# Interface mutations in a minibinder against a phage tail terminator protein

The target is a phage tail terminator family protein from Phascolarctobacterium, or possibly one domain of it. Its binding site comprises an extended C-terminal segment and a neighbouring surface of strands and loops. All structures and binding outcomes described here are computed rather than measured.

Target sequence: MLSVIDIIRALSLLIEEKFPDFPVVDRDLTEGFPRPCYFIDVEGLVTENLTNRLIKETADIEISFFAEDIYEGFLRLLEVNSELVAALTEPLPITDMNGETVAHVVFNDVRTEIIKADKSLTFSMTTELIQGVPDGDTHPLIDTVEFEVGVNK

Starting binder sequence: MSKKEEKEEVTAEMIIRFFYTEDGKEKKIELKLSATVKLKDLDKAIKKLKKKALNFFQQVNTFNKGGIEFSDKSLEQIKKIAKELLLLN

Backbone model:
Amino acid sequence: MLSVIDIIRALSLLIEEKFPDFPVVDRDLTEGFPRPCYFIDVEGLVTENLTNRLIKETADIEISFFAEDIYEGFLRLLEVNSELVAALTEPLPITDMNGETVAHVVFNDVRTEIIKADKSLTFSMTTELIQGVPDGDTHPLIDTVEFEVGVNK
Amino acid sequence: MSKKEEKEEVTAEMIIRFFYTEDGKEKKIELKLSATVKLKDLDKAIKKLKKKALNFFQQVNTFNKGGIEFSDKSLEQIKKIAKELLLLN
Repeated sequence: MLSVIDIIRALSLLIEEKFPDFPVVDRDLTEGFPRPCYFIDVEGLVTENLTNRLIKETADIEISFFAEDIYEGFLRLLEVNSELVAALTEPLPITDMNGETVAHVVFNDVRTEIIKADKSLTFSMTTELIQGVPDGDTHPLIDTVEFEVGVNK
Repeated sequence: MSKKEEKEEVTAEMIIRFFYTEDGKEKKIELKLSATVKLKDLDKAIKKLKKKALNFFQQVNTFNKGGIEFSDKSLEQIKKIAKELLLLN
């Protein structure tokens, strides 16, 4: 069963590949962050039934980068911003523990903010996970799919 | 009076239908998502709905956990729809 944890893992793998100069840290640190670093936080976790067969889990995800507290750290954050925004325009593969891709996730409304004085960069996005749930002893075999987008007054 | 004129809103809708046969009768699973917006925001609303549809179709492999299976024909339809959604701006 897919969960928000699998999305966090996929995001961490992407960041580790592209930005090895930013190690991950635990967000529960009570004293200043080591620099450079990043962490991922999840807010607004909501689960709802779409049907008796489908559930939707919606999450707000925030990724924070902290660069070295020097001018070059700010310049590095500009590069991270451009590269990660570009990467997130494409579906993100979600892998299981064996490394097998089991789904792709598309992010909605990626927003970024750089605070130059703080040498910090934050990515904010919303994602939706949709998964099947059993409905007793029924096992539909879908043979035809229709998709429409339209406008009504 | 002018407040009635400010209600010039349109509804953009996305509809996904999965058809199957059970006990000799055609049945469907239908999802409808909509957004009611002012006409000036319609293009943005349609783009958002298409992104939601793409995300939905990128996750259909997880539906087997709920006992929903897809024939080879339906999987090809889904791949075609997802490809078209990726190409739209």

The first strand of the 89-residue binder pairs with the target's C-terminal strand, from Asp143 to Asn152, while nonpolar binder side chains gather around target Ile142, Val145 and Phe147. The binder's second helix lies across target His104, Val106, Glu128 and Ile130. All mutations are in the binder, and each mutant is made from and compared with the best design so far, initially the starting design.

## I15R/F18D/N55F

I15R/F18D/N55F is predicted to render the binder far less potent. No reliable complex emerges, so only the original contacts offer clues. Asp18 would put a charge against target Ile142 and Val145, and Phe55 could not reproduce the hydrogen bonds from Asn55 to the target backbone at Val106 and Glu128. Either could be costly.

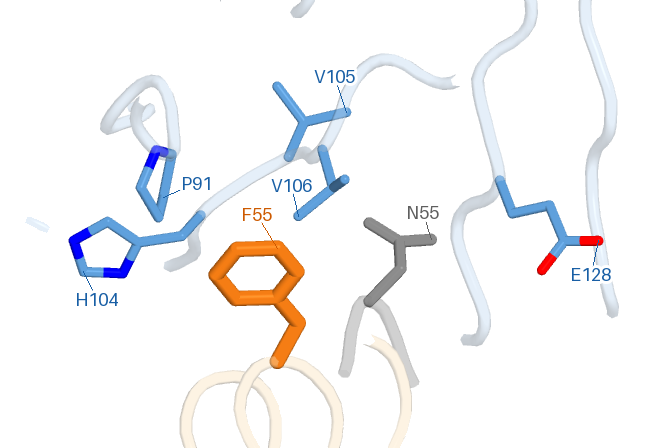
N55F near target His104, Val106 and Glu128, with the old side chain in gray, the new one in orange and target residues in blue. In every panel, a dashed line is a polar contact in that particular model; the text follows the consensus of the predictions, so the two can differ.

## Q59Y/E69N

Set against the starting design, Q59Y/E69N shows far inferior predicted binding, and its placement on the target is uncertain. Binder Gln59 hydrogen-bonds to the target backbone at Glu128 and Ile130, an arrangement that a bulky tyrosine probably cannot copy. Binder Glu69 bonds through its backbone, so the effect of asparagine there is unclear.

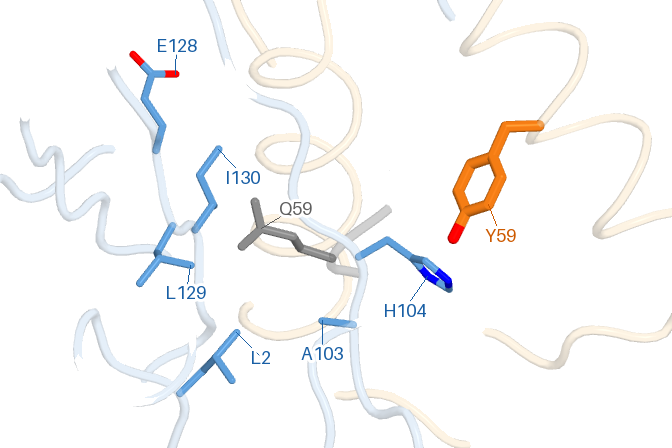
Q59Y, overlaid on the earlier design's pose, near target Glu128, Leu129 and Ile130.

## I15R/K73I/L86F

For I15R/K73I/L86F, predicted affinity is sharply down, with no dependable binding geometry. Isoleucine cannot keep the salt bridge from binder Lys73 to target Asp143, and Phe86 adds bulk where leucine meets target Pro91. I15R again belongs to a poor mutant, although its own effect is not isolated.

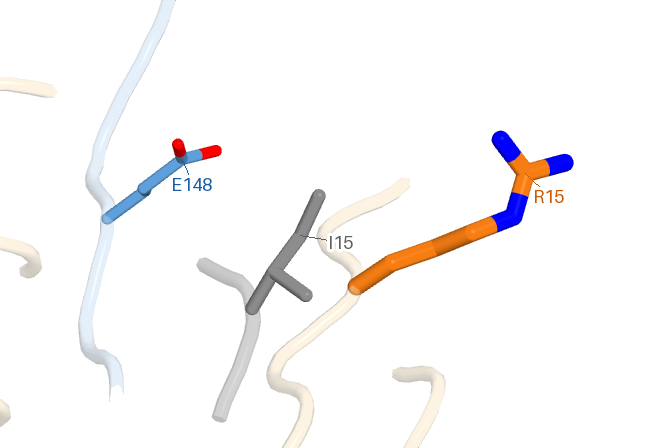
I15R, superimposed on the earlier design's pose, beside target Glu148.

## E22N/E69D/S74E

E22N/E69D/S74E is expected to make the binder bind far worse, and the complex cannot be modelled with confidence. Binder Ser74 fits against target Ile142 and Asp143 and hydrogen-bonds to the Ile142 backbone. A larger, negatively charged glutamate plausibly crowds this spot and repels the aspartate.

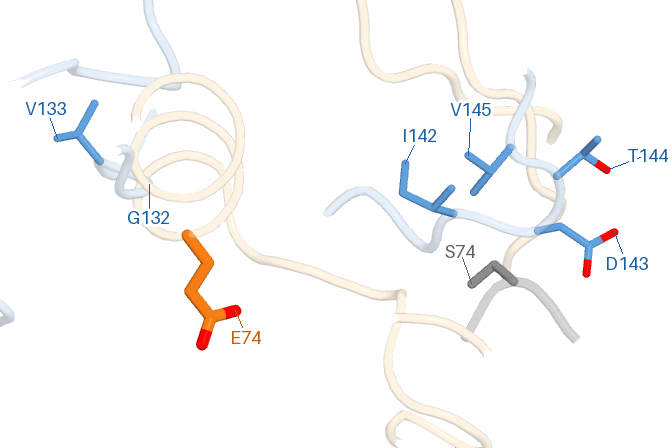
S74E, placed in the earlier design's pose, near target Ile142, Asp143 and Val145.

## K52R/Q58L

The predicted affinity of K52R/Q58L increases. Binder Arg52 keeps the salt bridge to target Glu128, despite lying near the like charge of target Lys56. Leu58 gives up glutamine's side-chain hydrogen bond to target His104 but retains the backbone pairing and still rests on Pro91 and His104, whose rings may suit a nonpolar partner. Binder Lys51 also gains contact with target Val106. The two mutations cannot be credited separately, and both are carried forward.

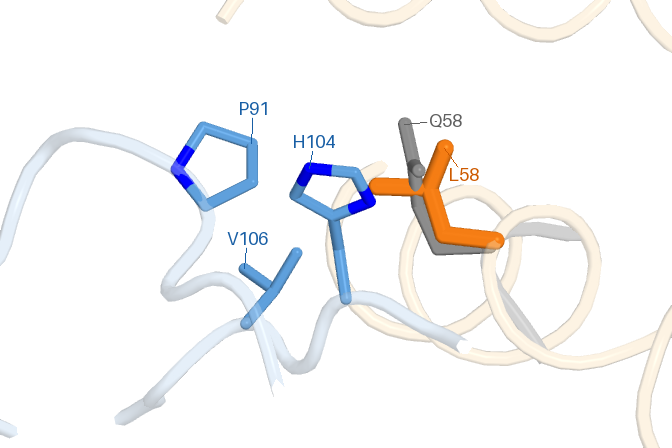
Q58L with target Pro91, His104 and Val106.

## F18R/G66A

F18R/G66A leaves predicted potency about equal to that of the K52R/Q58L design and is not retained. Binder Arg18 loses phenylalanine's contact with target Val145 but still meets Ile142, perhaps through its aliphatic stem. Ala66 settles against target Gly132 and Pro134, which glycine only grazes, and this may offset the loss.

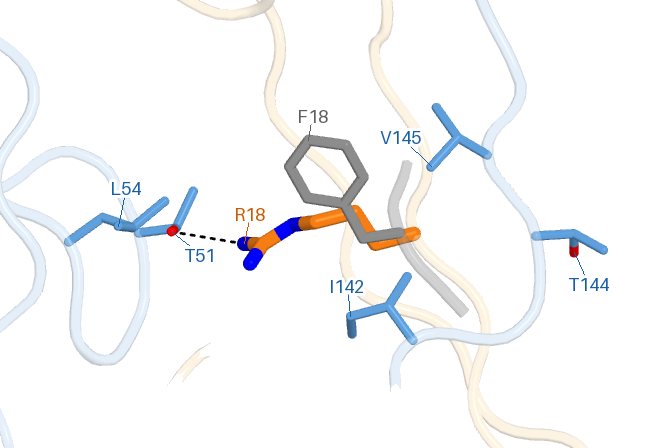
F18R with target Leu54, Ile142 and Val145.

## E30T/L58K

Compared with the best design so far, E30T/L58K has far inferior computed binding. Binder Lys58 still touches target Pro91 and His104, but its backbone pairing with His104 disappears, as do the contacts of binder Leu86 with target Pro91 and binder Ala53 with target Phe147. Since Glu30 hardly reaches the target, the lysine is the likelier cause.

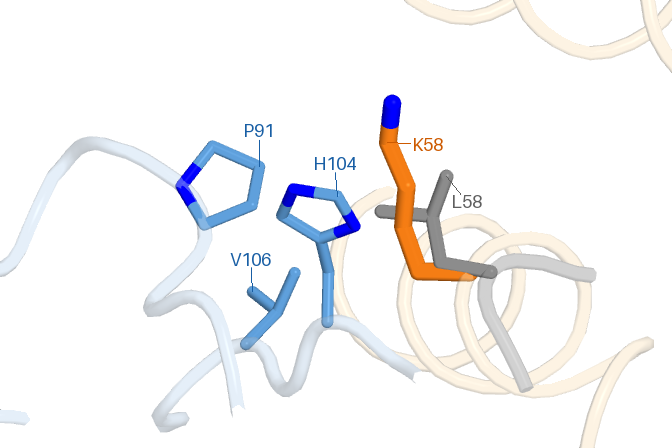
L58K with target Pro91, His104 and Val106.

## K50A/F70M

Predicted affinity is essentially flat for K50A/F70M, which is not kept. Binder Lys50 has only a marginal contact with target Val149 to lose, and Met70 lies against target Ile142 as phenylalanine does. An aromatic ring appears dispensable at position 70.

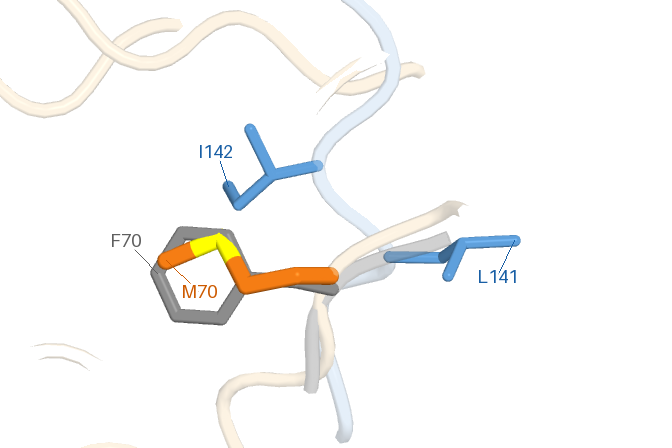
F70M with target Leu141 and Ile142.

## E13M/E22F/F56H

E13M/E22F/F56H is predicted to make the binder bind worse. Met13 keeps its backbone pairing with target Gly150 but loses the hydrogen bond to Asn152, while Phe22 gains packing against target Thr138. His56 retains contact with target Ile130 and adds Glu128. Placing a more polar ring against that isoleucine may outweigh the new contacts.

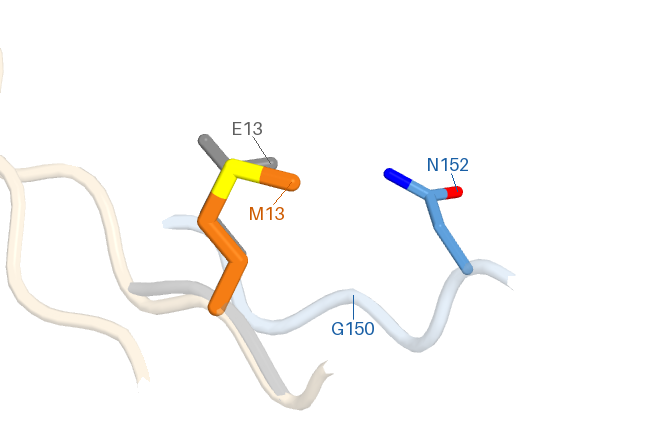
E13M with target Gly150 and Asn152.

## A12L/N55R/L58A

The computed affinity of A12L/N55R/L58A decreases greatly. Binder Arg55 exchanges hydrogen bonds to the target backbone at Val106 and Glu128 for bonding to Asn108. Ala58 scarcely reaches target Pro91 and no longer engages His104, and the salt bridge from binder Lys48 to target Asp109 is lost. Leu12 remains peripheral, so a loosened second helix is the probable explanation.

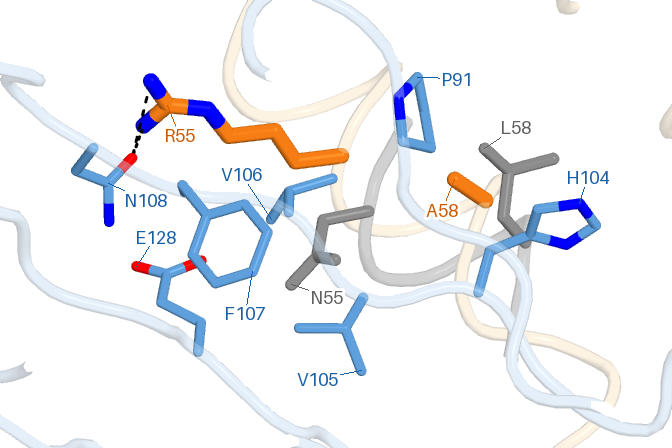
N55R and L58A with target Pro91, His104, Val106, Asn108 and Glu128.

## K51R/I78V

K51R/I78V renders the binder neither clearly more nor less potent in the prediction and is not adopted. Arg51 keeps lysine's contacts with target Val106 and Phe107 and adds hydrogen bonds to the backbone of Leu88 and Thr89. The smaller Val78 still meets target Val145. Losses elsewhere, including the bond from binder Glu13 to target Asn152, may cancel any gain.

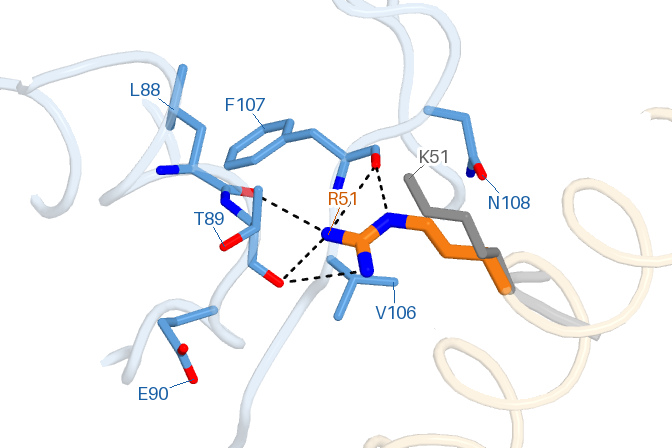
K51R with target Leu88, Thr89, Val106 and Phe107.

## L54F/K65R

Against the best design so far, the modelled binding of L54F/K65R is far inferior. Direct contacts do not explain this: binder Phe54 still lies on target Val106, and Arg65 only brushes the target. However, binder Leu58 loses its backbone pairing with target His104 and binder Leu86 leaves target Pro91. The same losses accompany E30T/L58K, suggesting that the seating of this region matters.

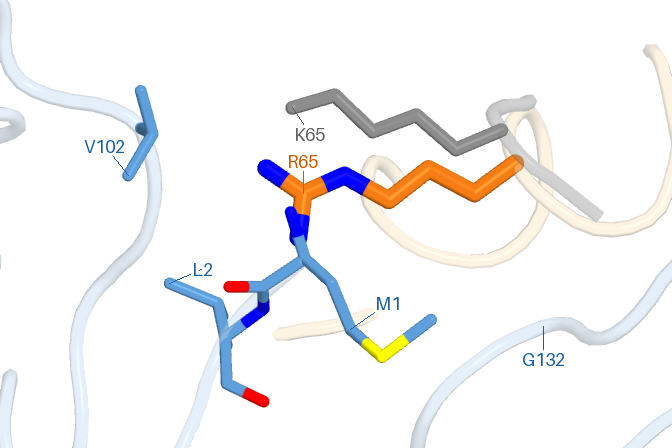
K65R with target Met1, Leu2, Val102 and Gly132.

## E13Q/F63Y

For E13Q/F63Y, expected affinity stays about level, and neither mutation is kept. Binder Gln13 preserves the pairing with target Gly150 without bonding to Asn152, and Tyr63 still covers target Leu54 and Ile130. Binder Asn61 and Thr62 gain hydrogen bonds to the target backbone, with no evident net benefit.

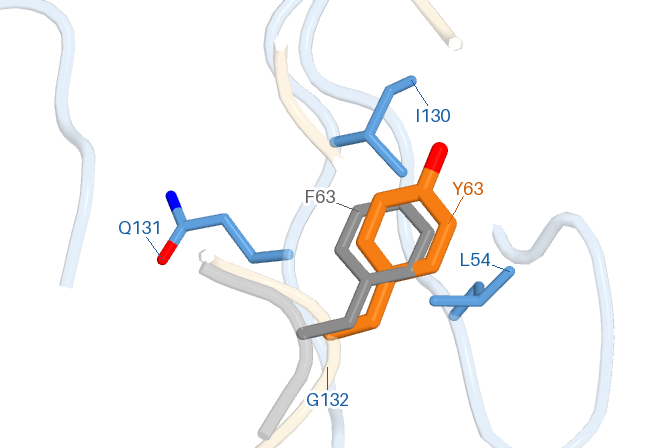
F63Y with target Leu54, Ile130, Gln131 and Gly132.

## N55Q/F56Y/E69S

N55Q/F56Y/E69S makes predicted binding far worse. The contacts give no clear reason. Binder Gln55 keeps asparagine's hydrogen bonds and also bonds to target Thr127, Tyr56 touches target Leu50 as well as Ile130, and Ser69 retains the backbone pairing with target Pro140 and Ile142. Strain from the longer amide or burial of the tyrosine hydroxyl is possible but unproven.

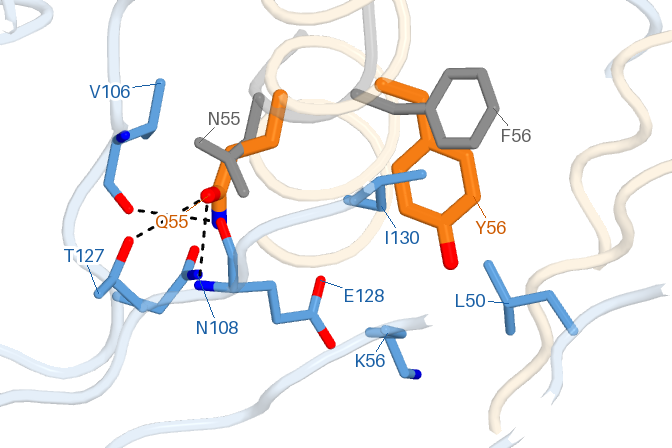
N55Q and F56Y with target Leu50, Val106, Thr127, Glu128 and Ile130.

## F19H/L31Y/E69L

The modelled affinity of F19H/L31Y/E69L increases. Binder His19 preserves phenylalanine's strand pairing and packing and adds a hydrogen bond to target Glu146. Leu69 keeps its backbone bonds and now contacts target Leu141, a nonpolar neighbour that plausibly suits leucine better than glutamate. Tyr31 stays on target Leu50 but leaves target Leu54, which binder Ile29 takes up. No single mutation is isolated as the cause, and all three join K52R/Q58L in the best design so far.

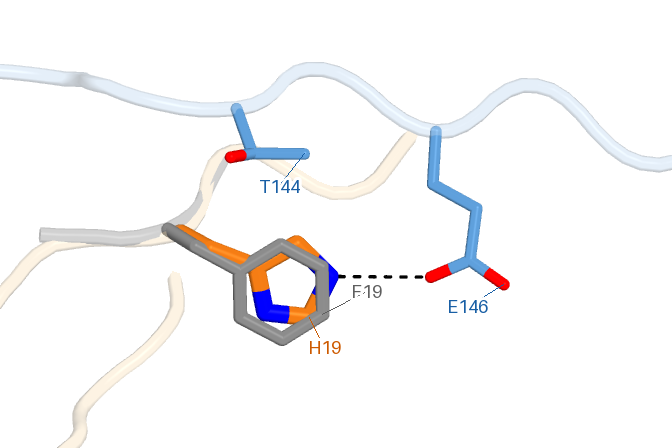
F19H with target Thr144 and Glu146.

## A12V/H19F/F57L

A12V/H19F/F57L leaves predicted potency about unchanged and is not retained. Binder Val12 gains packing on target Val151, Leu57 loses phenylalanine's contact with target Phe147, and restoring Phe19 removes the hydrogen bond to target Glu146. That bond may therefore be inessential, although the accompanying mutations could mask its loss.

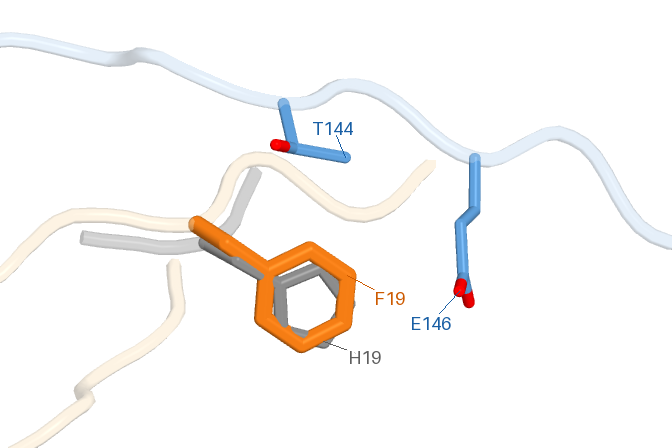
H19F with target Thr144 and Glu146.

## H19I/Q59I/L85I

Beside the best design so far, H19I/Q59I/L85I shows far inferior predicted binding. Binder Ile19 keeps its strand pairing but not the bond to target Glu146, and Ile85 still touches target Phe147. Ile59 lies against target Leu129 and Ile130 but cannot supply glutamine's hydrogen bonds to the target backbone. This seems the likeliest cost, consistent with Q59Y/E69N, although binder Leu69 also loses its pairing with target Pro140.

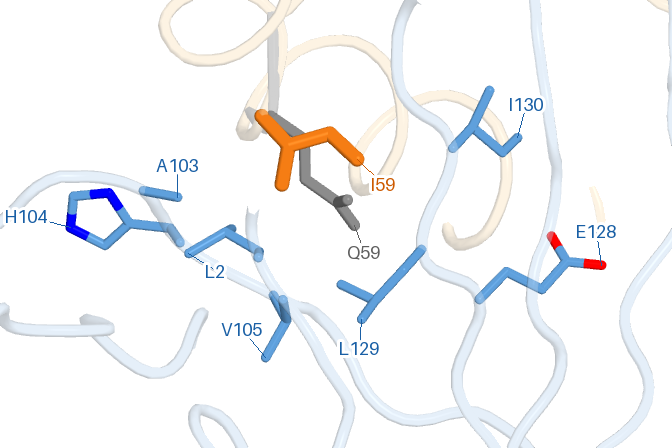
Q59I with target Leu2, Glu128, Leu129 and Ile130.

## I15T/K28V/I78V

Computed affinity is roughly flat for I15T/K28V/I78V, which is not carried forward. Binder Thr15, β-branched like isoleucine and well suited to a strand, maintains the backbone pairing with target Glu148. Position 28 has no stable target contact before or after, and Val78 again preserves the contact with target Val145.

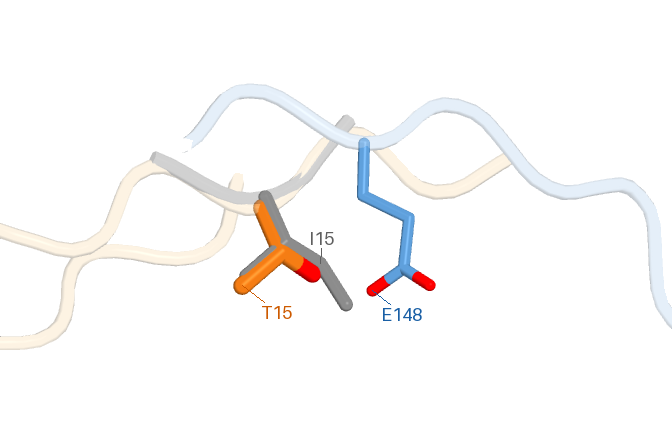
I15T with target Glu148.

## The final design: F19H/L31Y/K52R/Q58L/E69L

The best design overall combines K52R/Q58L with F19H/L31Y/E69L. It is predicted to bind far better than the starting design, and its interface is modelled with confidence.

Final binder sequence: MSKKEEKEEVTAEMIIRFHYTEDGKEKKIEYKLSATVKLKDLDKAIKKLKKRALNFFLQVNTFNKGGILFSDKSLEQIKKIAKELLLLN

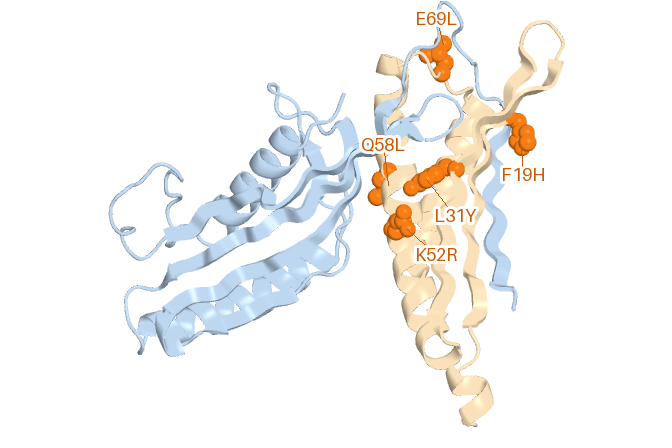
The final complex, with the target in pale blue, the binder in pale orange and side chains that differ from the start as orange spheres.

## What the predictions favor

The predictions favor a binder that pairs with the target's C-terminal segment, through positions 11 to 19 and loop positions 69 and 71, and shelters its nonpolar side chains. Binder Phe18, Tyr20 and Phe70 surround target Ile142, binder Ile78 meets target Val145, and binder Met14, Ile16, Ile81 and Leu85 surround target Phe147. Leucine at 69, beside target Leu141, is favored in combination with binder His19 and Tyr31. This region allows some variation, since I15T, F70M, I78V and even F18R occur in mutants with little predicted change.

The middle of the second helix appears more demanding. The favored binder residues are Asn55 and Gln59, whose amides bond to the target backbone, leucine at 58 against target Pro91 and His104, and phenylalanine at 56 against target Ile130, supported by an aromatic ring at 63. Basic side chains at 48, 52 and 73 complement target Asp109, Glu128 and Asp143, respectively.

Because the mutations come in groups, the changes to avoid are inferred. They include replacing binder Asn55, Phe56 or Gln59, placing acidic residues at 18 or 74, and possibly placing arginine at 15. Disturbing the backbone pairing between binder position 58 and target His104 is also disfavored, as it accompanies large predicted losses in the mutants carrying L58K, L58A or L54F/K65R. Additional hydrogen bonds do not reliably improve predicted binding, so preserving these contacts takes priority over adding new ones.